Side-chain swaps in a minibinder against FlgB

The target is FlgB, a rod protein of the flagellar basal body, from a Bacillota bacterium. The site is largely helical, a stretch of nonpolar side chains bordered by charged ones, and the 64-residue minibinder lays two helices across it. All structures and outcomes described here come from computation, and none from measurement.

Target sequence: MLGDNTLTILSKALDALSLRHEVIADNIANVNTPGFKAKYVRFEDELKAAASRGDLAAFRPVIEEDQLAVRADGNSVDIDLENARLAETSITYSAISQLVSSRFSLLKYVISEGRR

Starting binder sequence: MTAVEILEILKAQKLEQFAQLGQNAKEAGKSDKVIGSYRDIYPPGEALFNDLLEMLKDVRAKNQ

Each mutant is compared with the working design, the best binder up to that point, which is initially the starting sequence.

1. Swapping D to N at position 51, in the second helix, leaves predicted binding about the same. The aspartate forms a salt bridge with target K48 but lies near the like-charged D45. Asparagine gives up both charge interactions, still rests on K48 and hydrogen-bonds to the backbone of target E44. Gains and losses may cancel, and D51 stays.

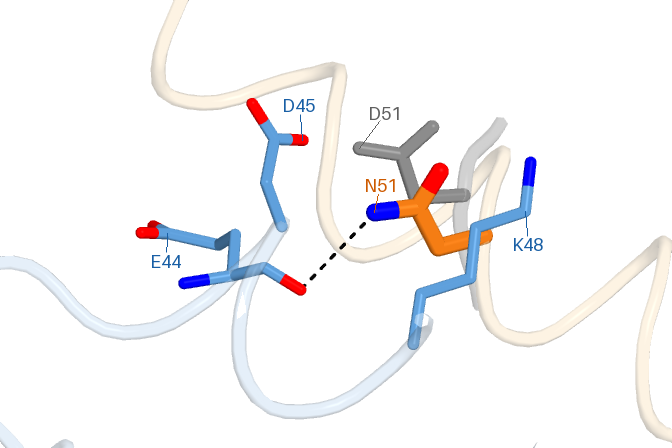
D to N at position 51 beside target E44, D45 and K48, with the old side chain gray, the new one orange and target residues blue. Here and below, any dashes link polar atoms that lie close in one sampled model; the text counts only contacts that most of the models share.

2. With L to N at position 21, in the first helix, predicted binding is weaker. The leucine only grazes target A87 and I91, and the mutant cannot be placed reliably. So light a contact explains little, although asparagine's low helix propensity could contribute.

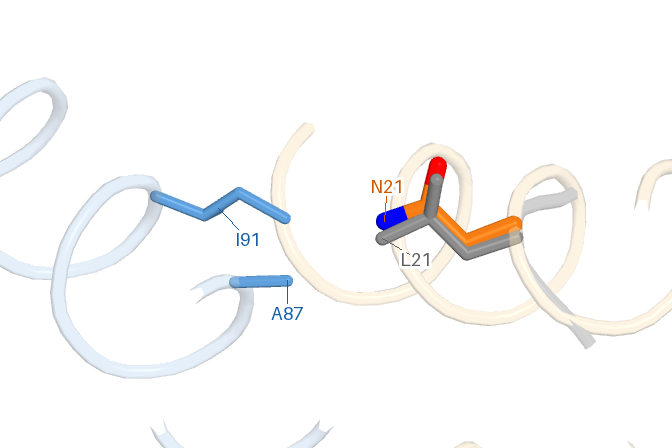
L to N at position 21, with target A87 and I91.

3. The swap of L to M at position 10, in the first helix, is computed to be highly unfavorable. Leucine nestles against target A95, Q98 and L99, whereas the methionine mutant has no dependable docking. Both side chains are nonpolar, which suggests that this spot needs leucine's branched shape as well. L10 is retained.

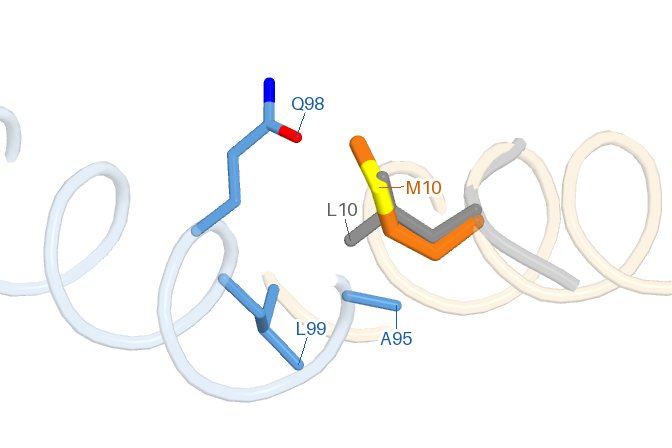
L to M at position 10, with target A95, Q98 and L99.

4. A mutant combining Q to F at position 17, F to A at position 18 and D to A at position 58 comes out far behind in the prediction. In the working design, Q17 and F18 of the first helix meet target I91 and E88 respectively, while D58 of the second has no lasting partner. The mutant's placement is uncertain. Removing the ring at 18 may leave a gap, but no swap can be blamed individually.

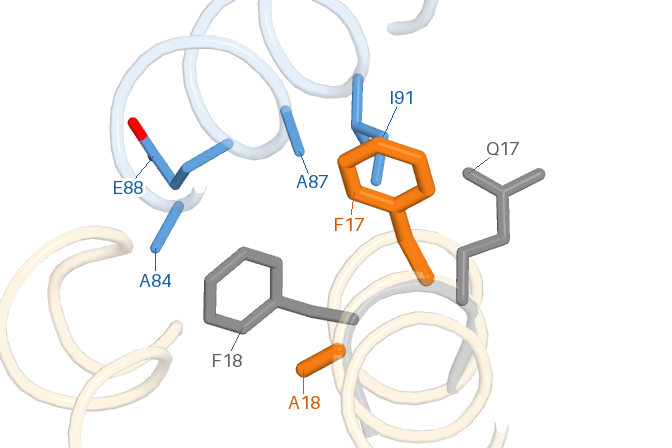
Q to F at position 17 and F to A at position 18, laid onto the earlier design's pose, with target A84, A87, E88 and I91.

5. Together, A to V at position 3, L to Q at position 10 and Y to V at position 38 give a much poorer predicted binder. Originally A3 lies against target R103, L10 against the patch around A95, and Y38, in the second helix, against A84. No trustworthy complex emerges. A polar amide at 10 and a shortened side chain at 38 are both plausible liabilities.

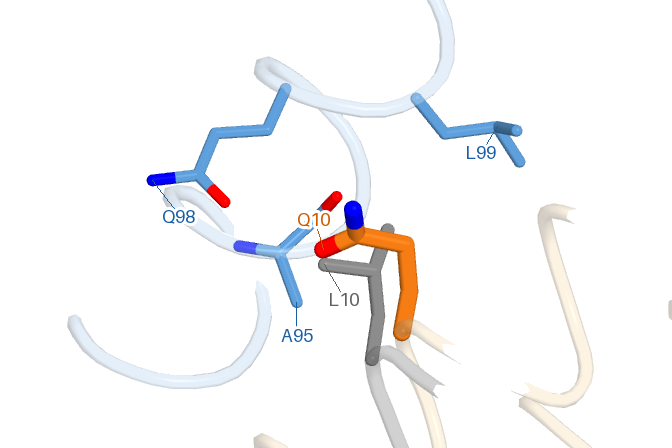
L to Q at position 10, with target A95, Q98 and L99.

6. Predicted binding is far weaker with L to F at position 10, F to Q at position 49 and K to Y at position 62. Binder L10 and the second helix's F49 both cover target A95, with F49 also reaching T92; K62 merely brushes target S52. The mutant's position is unresolved, perhaps because the cover over A95 is disturbed from both helices at once.

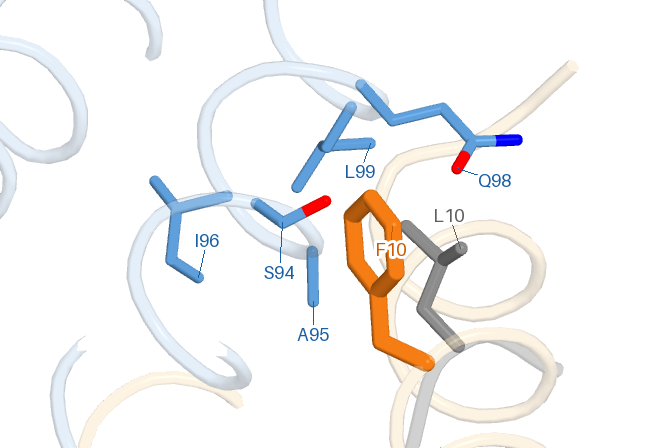
L to F at position 10, laid onto the earlier design's pose, with target S94, A95, I96, Q98 and L99.

7. Changing L to Q at position 7, in the first helix, puts the mutant far behind in the prediction. Binder L7 leans on target L99, and with glutamine the model finds no convincing arrangement. The likely cost is the replacement of a leucine-to-leucine contact by an amide that prefers water. The starting sequence remains the working design.

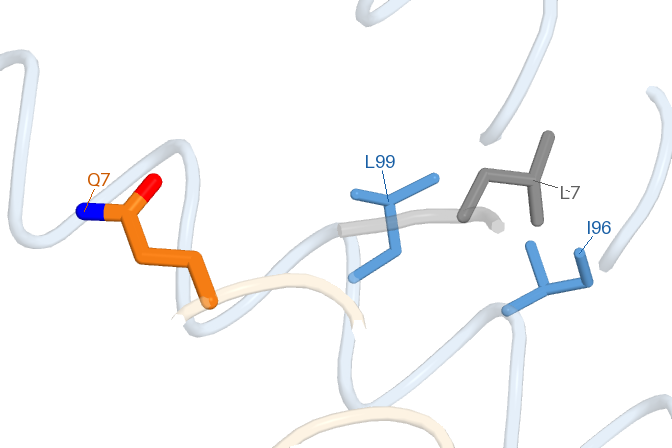
L to Q at position 7, laid onto the earlier design's pose, with target I96 and L99.

8. G to I at position 45, in the second helix, makes no appreciable difference to predicted binding. Glycine scarcely reaches target E88, while isoleucine sits against it. Binder K14 loses its salt bridge to E88 but gains a hydrogen bond to target S94 and contact with A95, and binder L48 meets target T92. These changes appear to balance, and the swap is not kept.

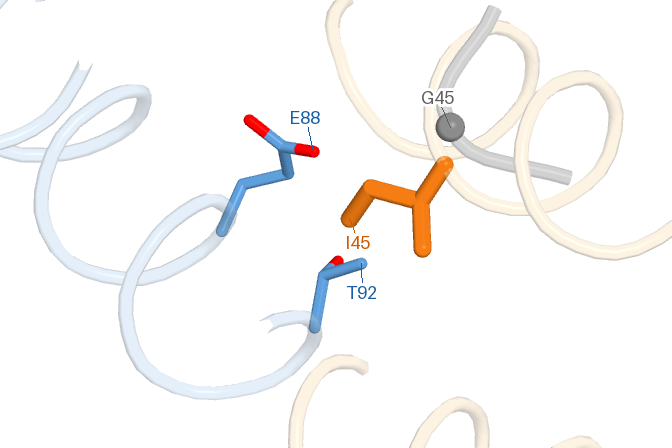
G to I at position 45, with target E88 and T92.

9. With G to L at position 45, predicted binding is much stronger. Leucine also rests on target E88, and binder K14 again loses that salt bridge and reaches target A95. Binder F18 now meets target A87, and binder I41 meets target L81. The contacts do not clearly explain the advantage over isoleucine, but leucine, lacking a branch at the beta carbon, may fill the space while suiting the helix better. This mutant becomes the working design.

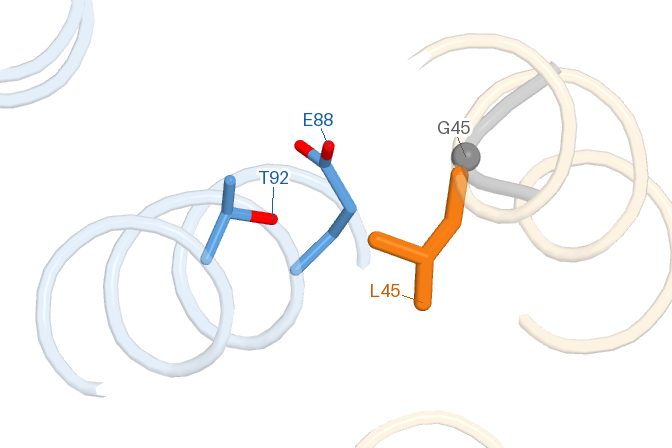
G to L at position 45, with target E88 and T92.

10. L to F at position 56, in the second helix, yields a much poorer predicted binder. Leucine touches target T6, I9 and L10; phenylalanine keeps T6 and L10 but trades I9 for L99. Binder F18 and L48 also lose target A87 and T92 respectively, and binder K33 loses its salt bridge to target D80. Such distant losses suggest that the ring shifts the whole binder.

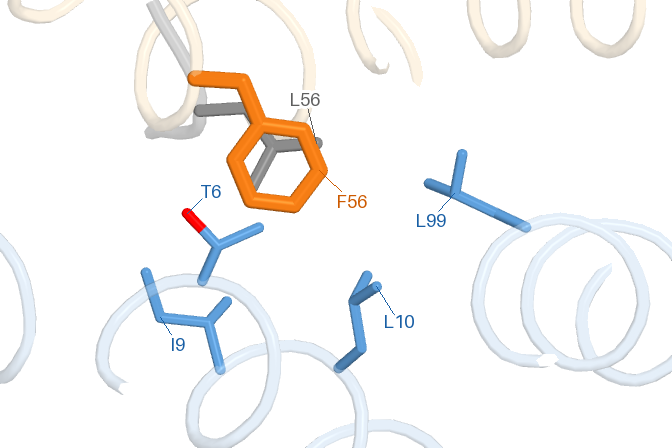
L to F at position 56, with target T6, I9, L10 and L99.

11. Reversing a charge in the first helix, K to E at position 14, is computed to be strongly unfavorable. The lysine lies along target I91 and A95, and the mutant has no reliable placement. Glutamate offers a shorter hydrocarbon stem and brings negative charge toward target E88, either of which could account for the result.

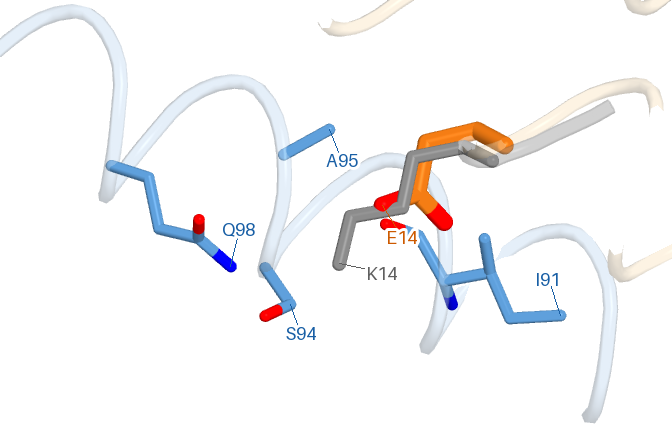
K to E at position 14, with target I91, S94, A95 and Q98.

12. L to F at position 7, L to F at position 10 and L to I at position 21 together leave predicted binding far weaker. F7 extends beyond target L99 to A95 and I96, F10 keeps Q98 and L99 but loses A95, and I21 remains marginal. Binder E54 loses a salt bridge to target K48, binder L56 leaves target I9, and binder N63 loses a hydrogen bond to target D4. The paired rings may pry at the interface, though the swaps are not separated.

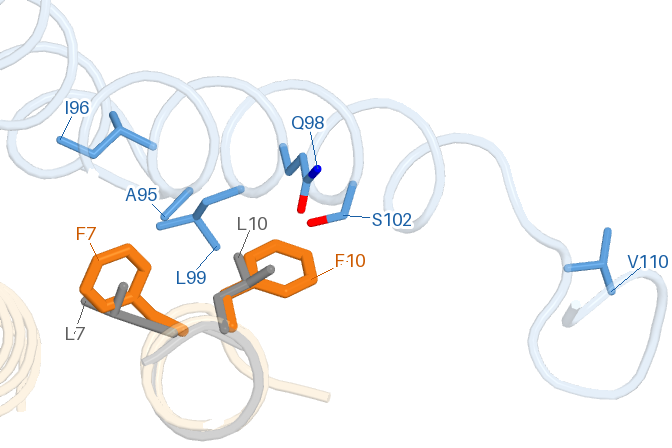
L to F at positions 7 and 10, with target A95, I96, Q98, L99, S102 and V110.

13. The mutant carrying Q to R at position 17, F to E at position 18 and L to M at position 56 falls far behind in the prediction. Beforehand, Q17 touches target I91, F18 spans A87, E88 and I91, and L56 meets target T6, I9 and L10. The new complex is too uncertain to read. A carboxylate beside target E88 is one suspect, but all three swaps may contribute.

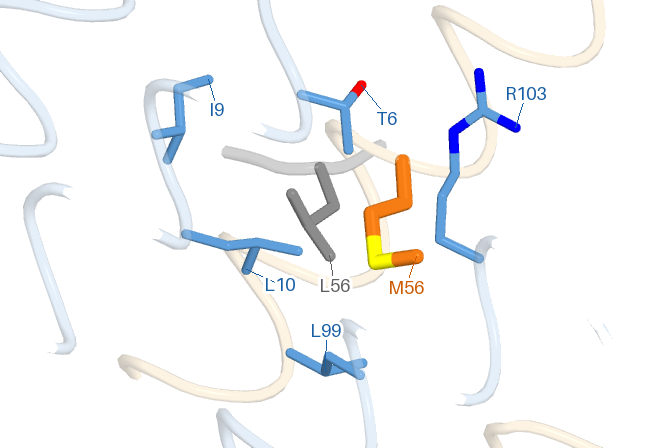
L to M at position 56, with target T6, I9, L10, L99 and R103.

14. I to E at position 6, early in the first helix, gives a better predicted binder. Isoleucine rests on target L99. Glutamate preserves that contact and adds a hydrogen bond to target S102 and a salt bridge to R103, although binder N63 loses its bond to target D4. The side chain seems suited to this boundary between nonpolar and charged surface, and E6 joins L45 in the working design.

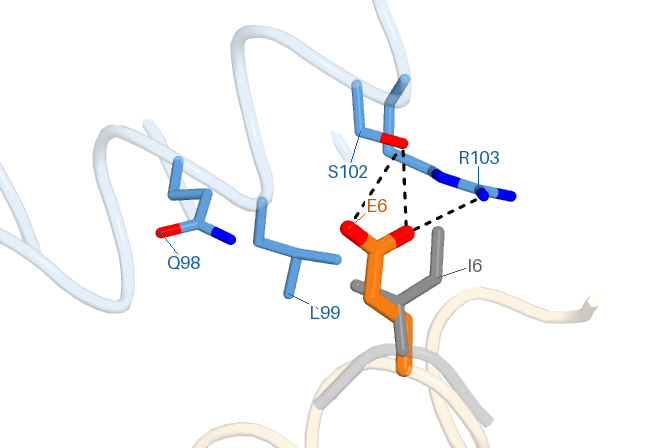
I to E at position 6, with target Q98, L99, S102 and R103.

15. Combining E to S at position 6, L to E at position 21 and M to L at position 55 is computed to be very unfavorable. Serine loses the bonds to target S102 and R103 and hardly reaches L99, while E21, like the leucine, only skims target A87 and I91. In the second helix, L55 keeps target I9, L47 and K48 but loses A51, and binder E54's salt bridge to K48 disappears. Shorter reach at 6 and 55 may be part of the cause.

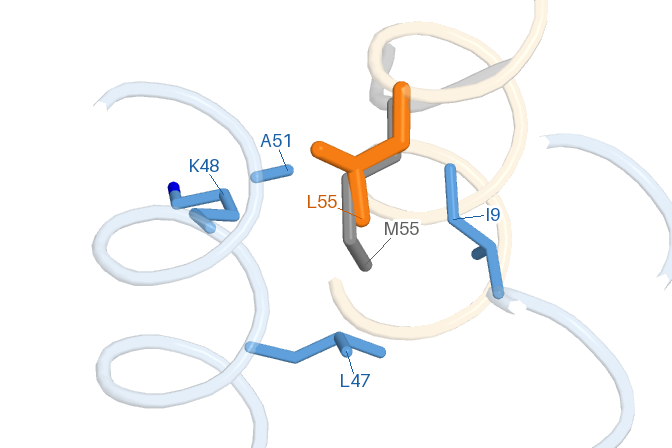
M to L at position 55, with target I9, L47, K48 and A51.

16. Predicted binding is much weaker after Q to W at position 17, K to I at position 33 and L to K at position 48. W17 still touches target I91. In the second helix, I33 rests on target D80 without the lysine's salt bridges to D78 and D80. K48 of the binder pairs with target E44 and E88, but loses F43 and T92 and approaches the positive R20. The new salt bridges apparently cannot offset the combined losses.

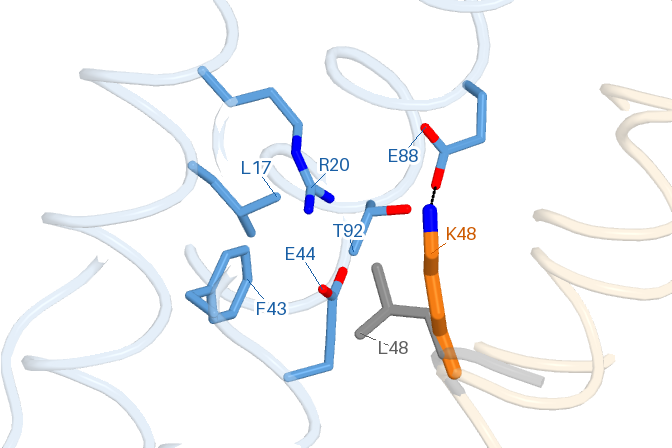
L to K at position 48, with target L17, R20, F43, E44, E88 and T92.

17. On its own, Q to R at position 17 comes out behind in the prediction. Both side chains lie against target I91, so the contacts offer no explanation. Arginine may bring charge to a nonpolar spot without gaining a partner. Q17 stays in the working design.

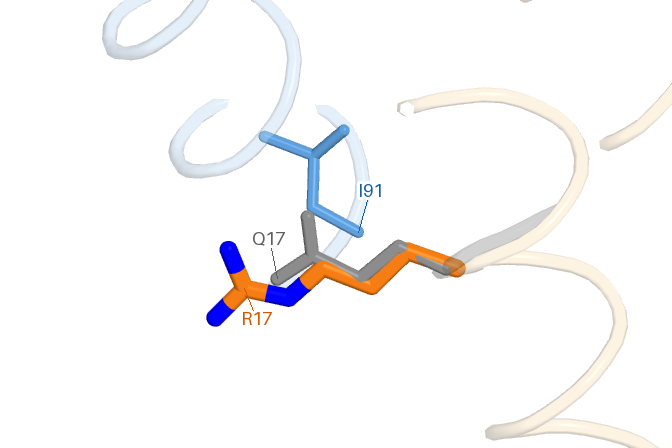
Q to R at position 17, with target I91.

18. With V to A at position 34, P to K at position 44 and L to M at position 45, all in the second helix, predicted binding is stronger. A34 keeps the valine's contact with target D80, and neither residue at 44 engages the target consistently. M45 reaches past target E88 to I91, binder F49 gains target T92, and binder K14 loses a hydrogen bond to target S94. Methionine's reach and a more regular helix without proline could both help, but the credit cannot be divided. All three swaps are carried forward.

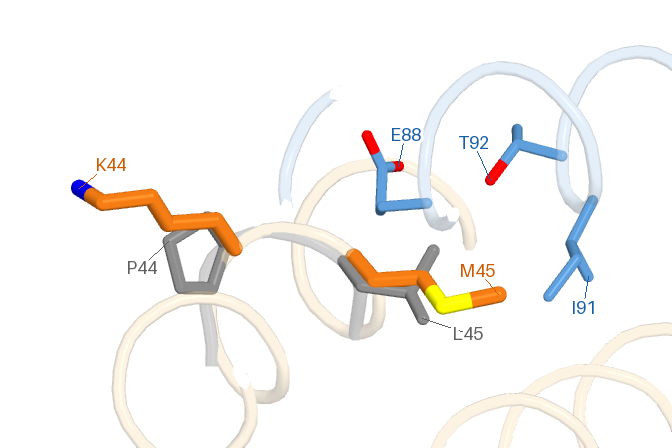
L to M at position 45 and P to K at position 44, with target E88, I91 and T92.

19. A to Y at position 34, I to W at position 41 and F to S at position 49 produce a far poorer predicted binder. Along the second helix, A34 meets target D80, I41 fits among L81, A84, R85 and E88, and F49 covers T92 and A95. The mutant does not settle into a credible complex, possibly because of crowding at 34 and 41 or a cavity at 49.

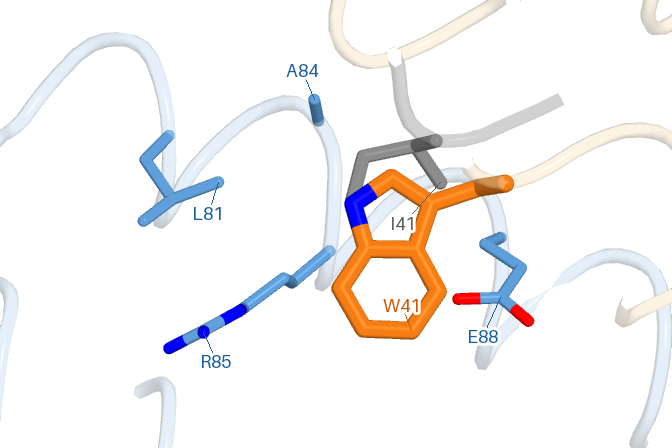
I to W at position 41, with target L81, A84, R85 and E88.

The best design overall is mutant 18, which differs from the start by E6, A34, K44 and M45. Its predicted binding is much stronger than that of the starting design, and its interface is modelled with confidence.

Final binder sequence: MTAVEELEILKAQKLEQFAQLGQNAKEAGKSDKAIGSYRDIYPKMEALFNDLLEMLKDVRAKNQ

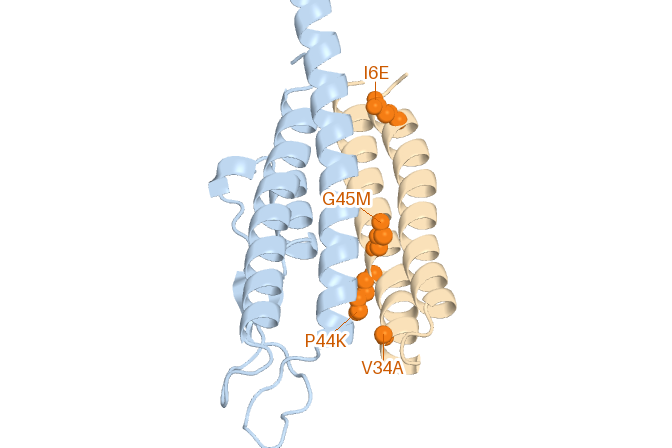
The final complex, with the target pale blue, the binder pale orange and the side chains that differ from the start as orange spheres.

The predictions favor a closely fitted nonpolar core against the target helix that runs from A84 to R103. Binder L7 and L10 cover the region around target L99, and L56 meets the target's N-terminal helix; leucine is preferred to the alternatives tried singly at each. Position 45 does best with leucine or, alongside other swaps, methionine, whereas isoleucine offers nothing over glycine. Binder F18, I41, L48, F49 and M55 extend the core, though they are varied only in combination and their individual importance is less certain.

Among the polar positions, the predictions favor glutamate at 6, facing target S102 and R103, lysine over glutamate at 14, and glutamine over arginine at 17. Binder K33 complements target D78 and D80, and position 51 accepts aspartate or asparagine. They disfavor a polar residue at 7, asparagine in place of L21, methionine at 10 and an aromatic ring at 56, and they suggest caution with added bulk or charge elsewhere in the core.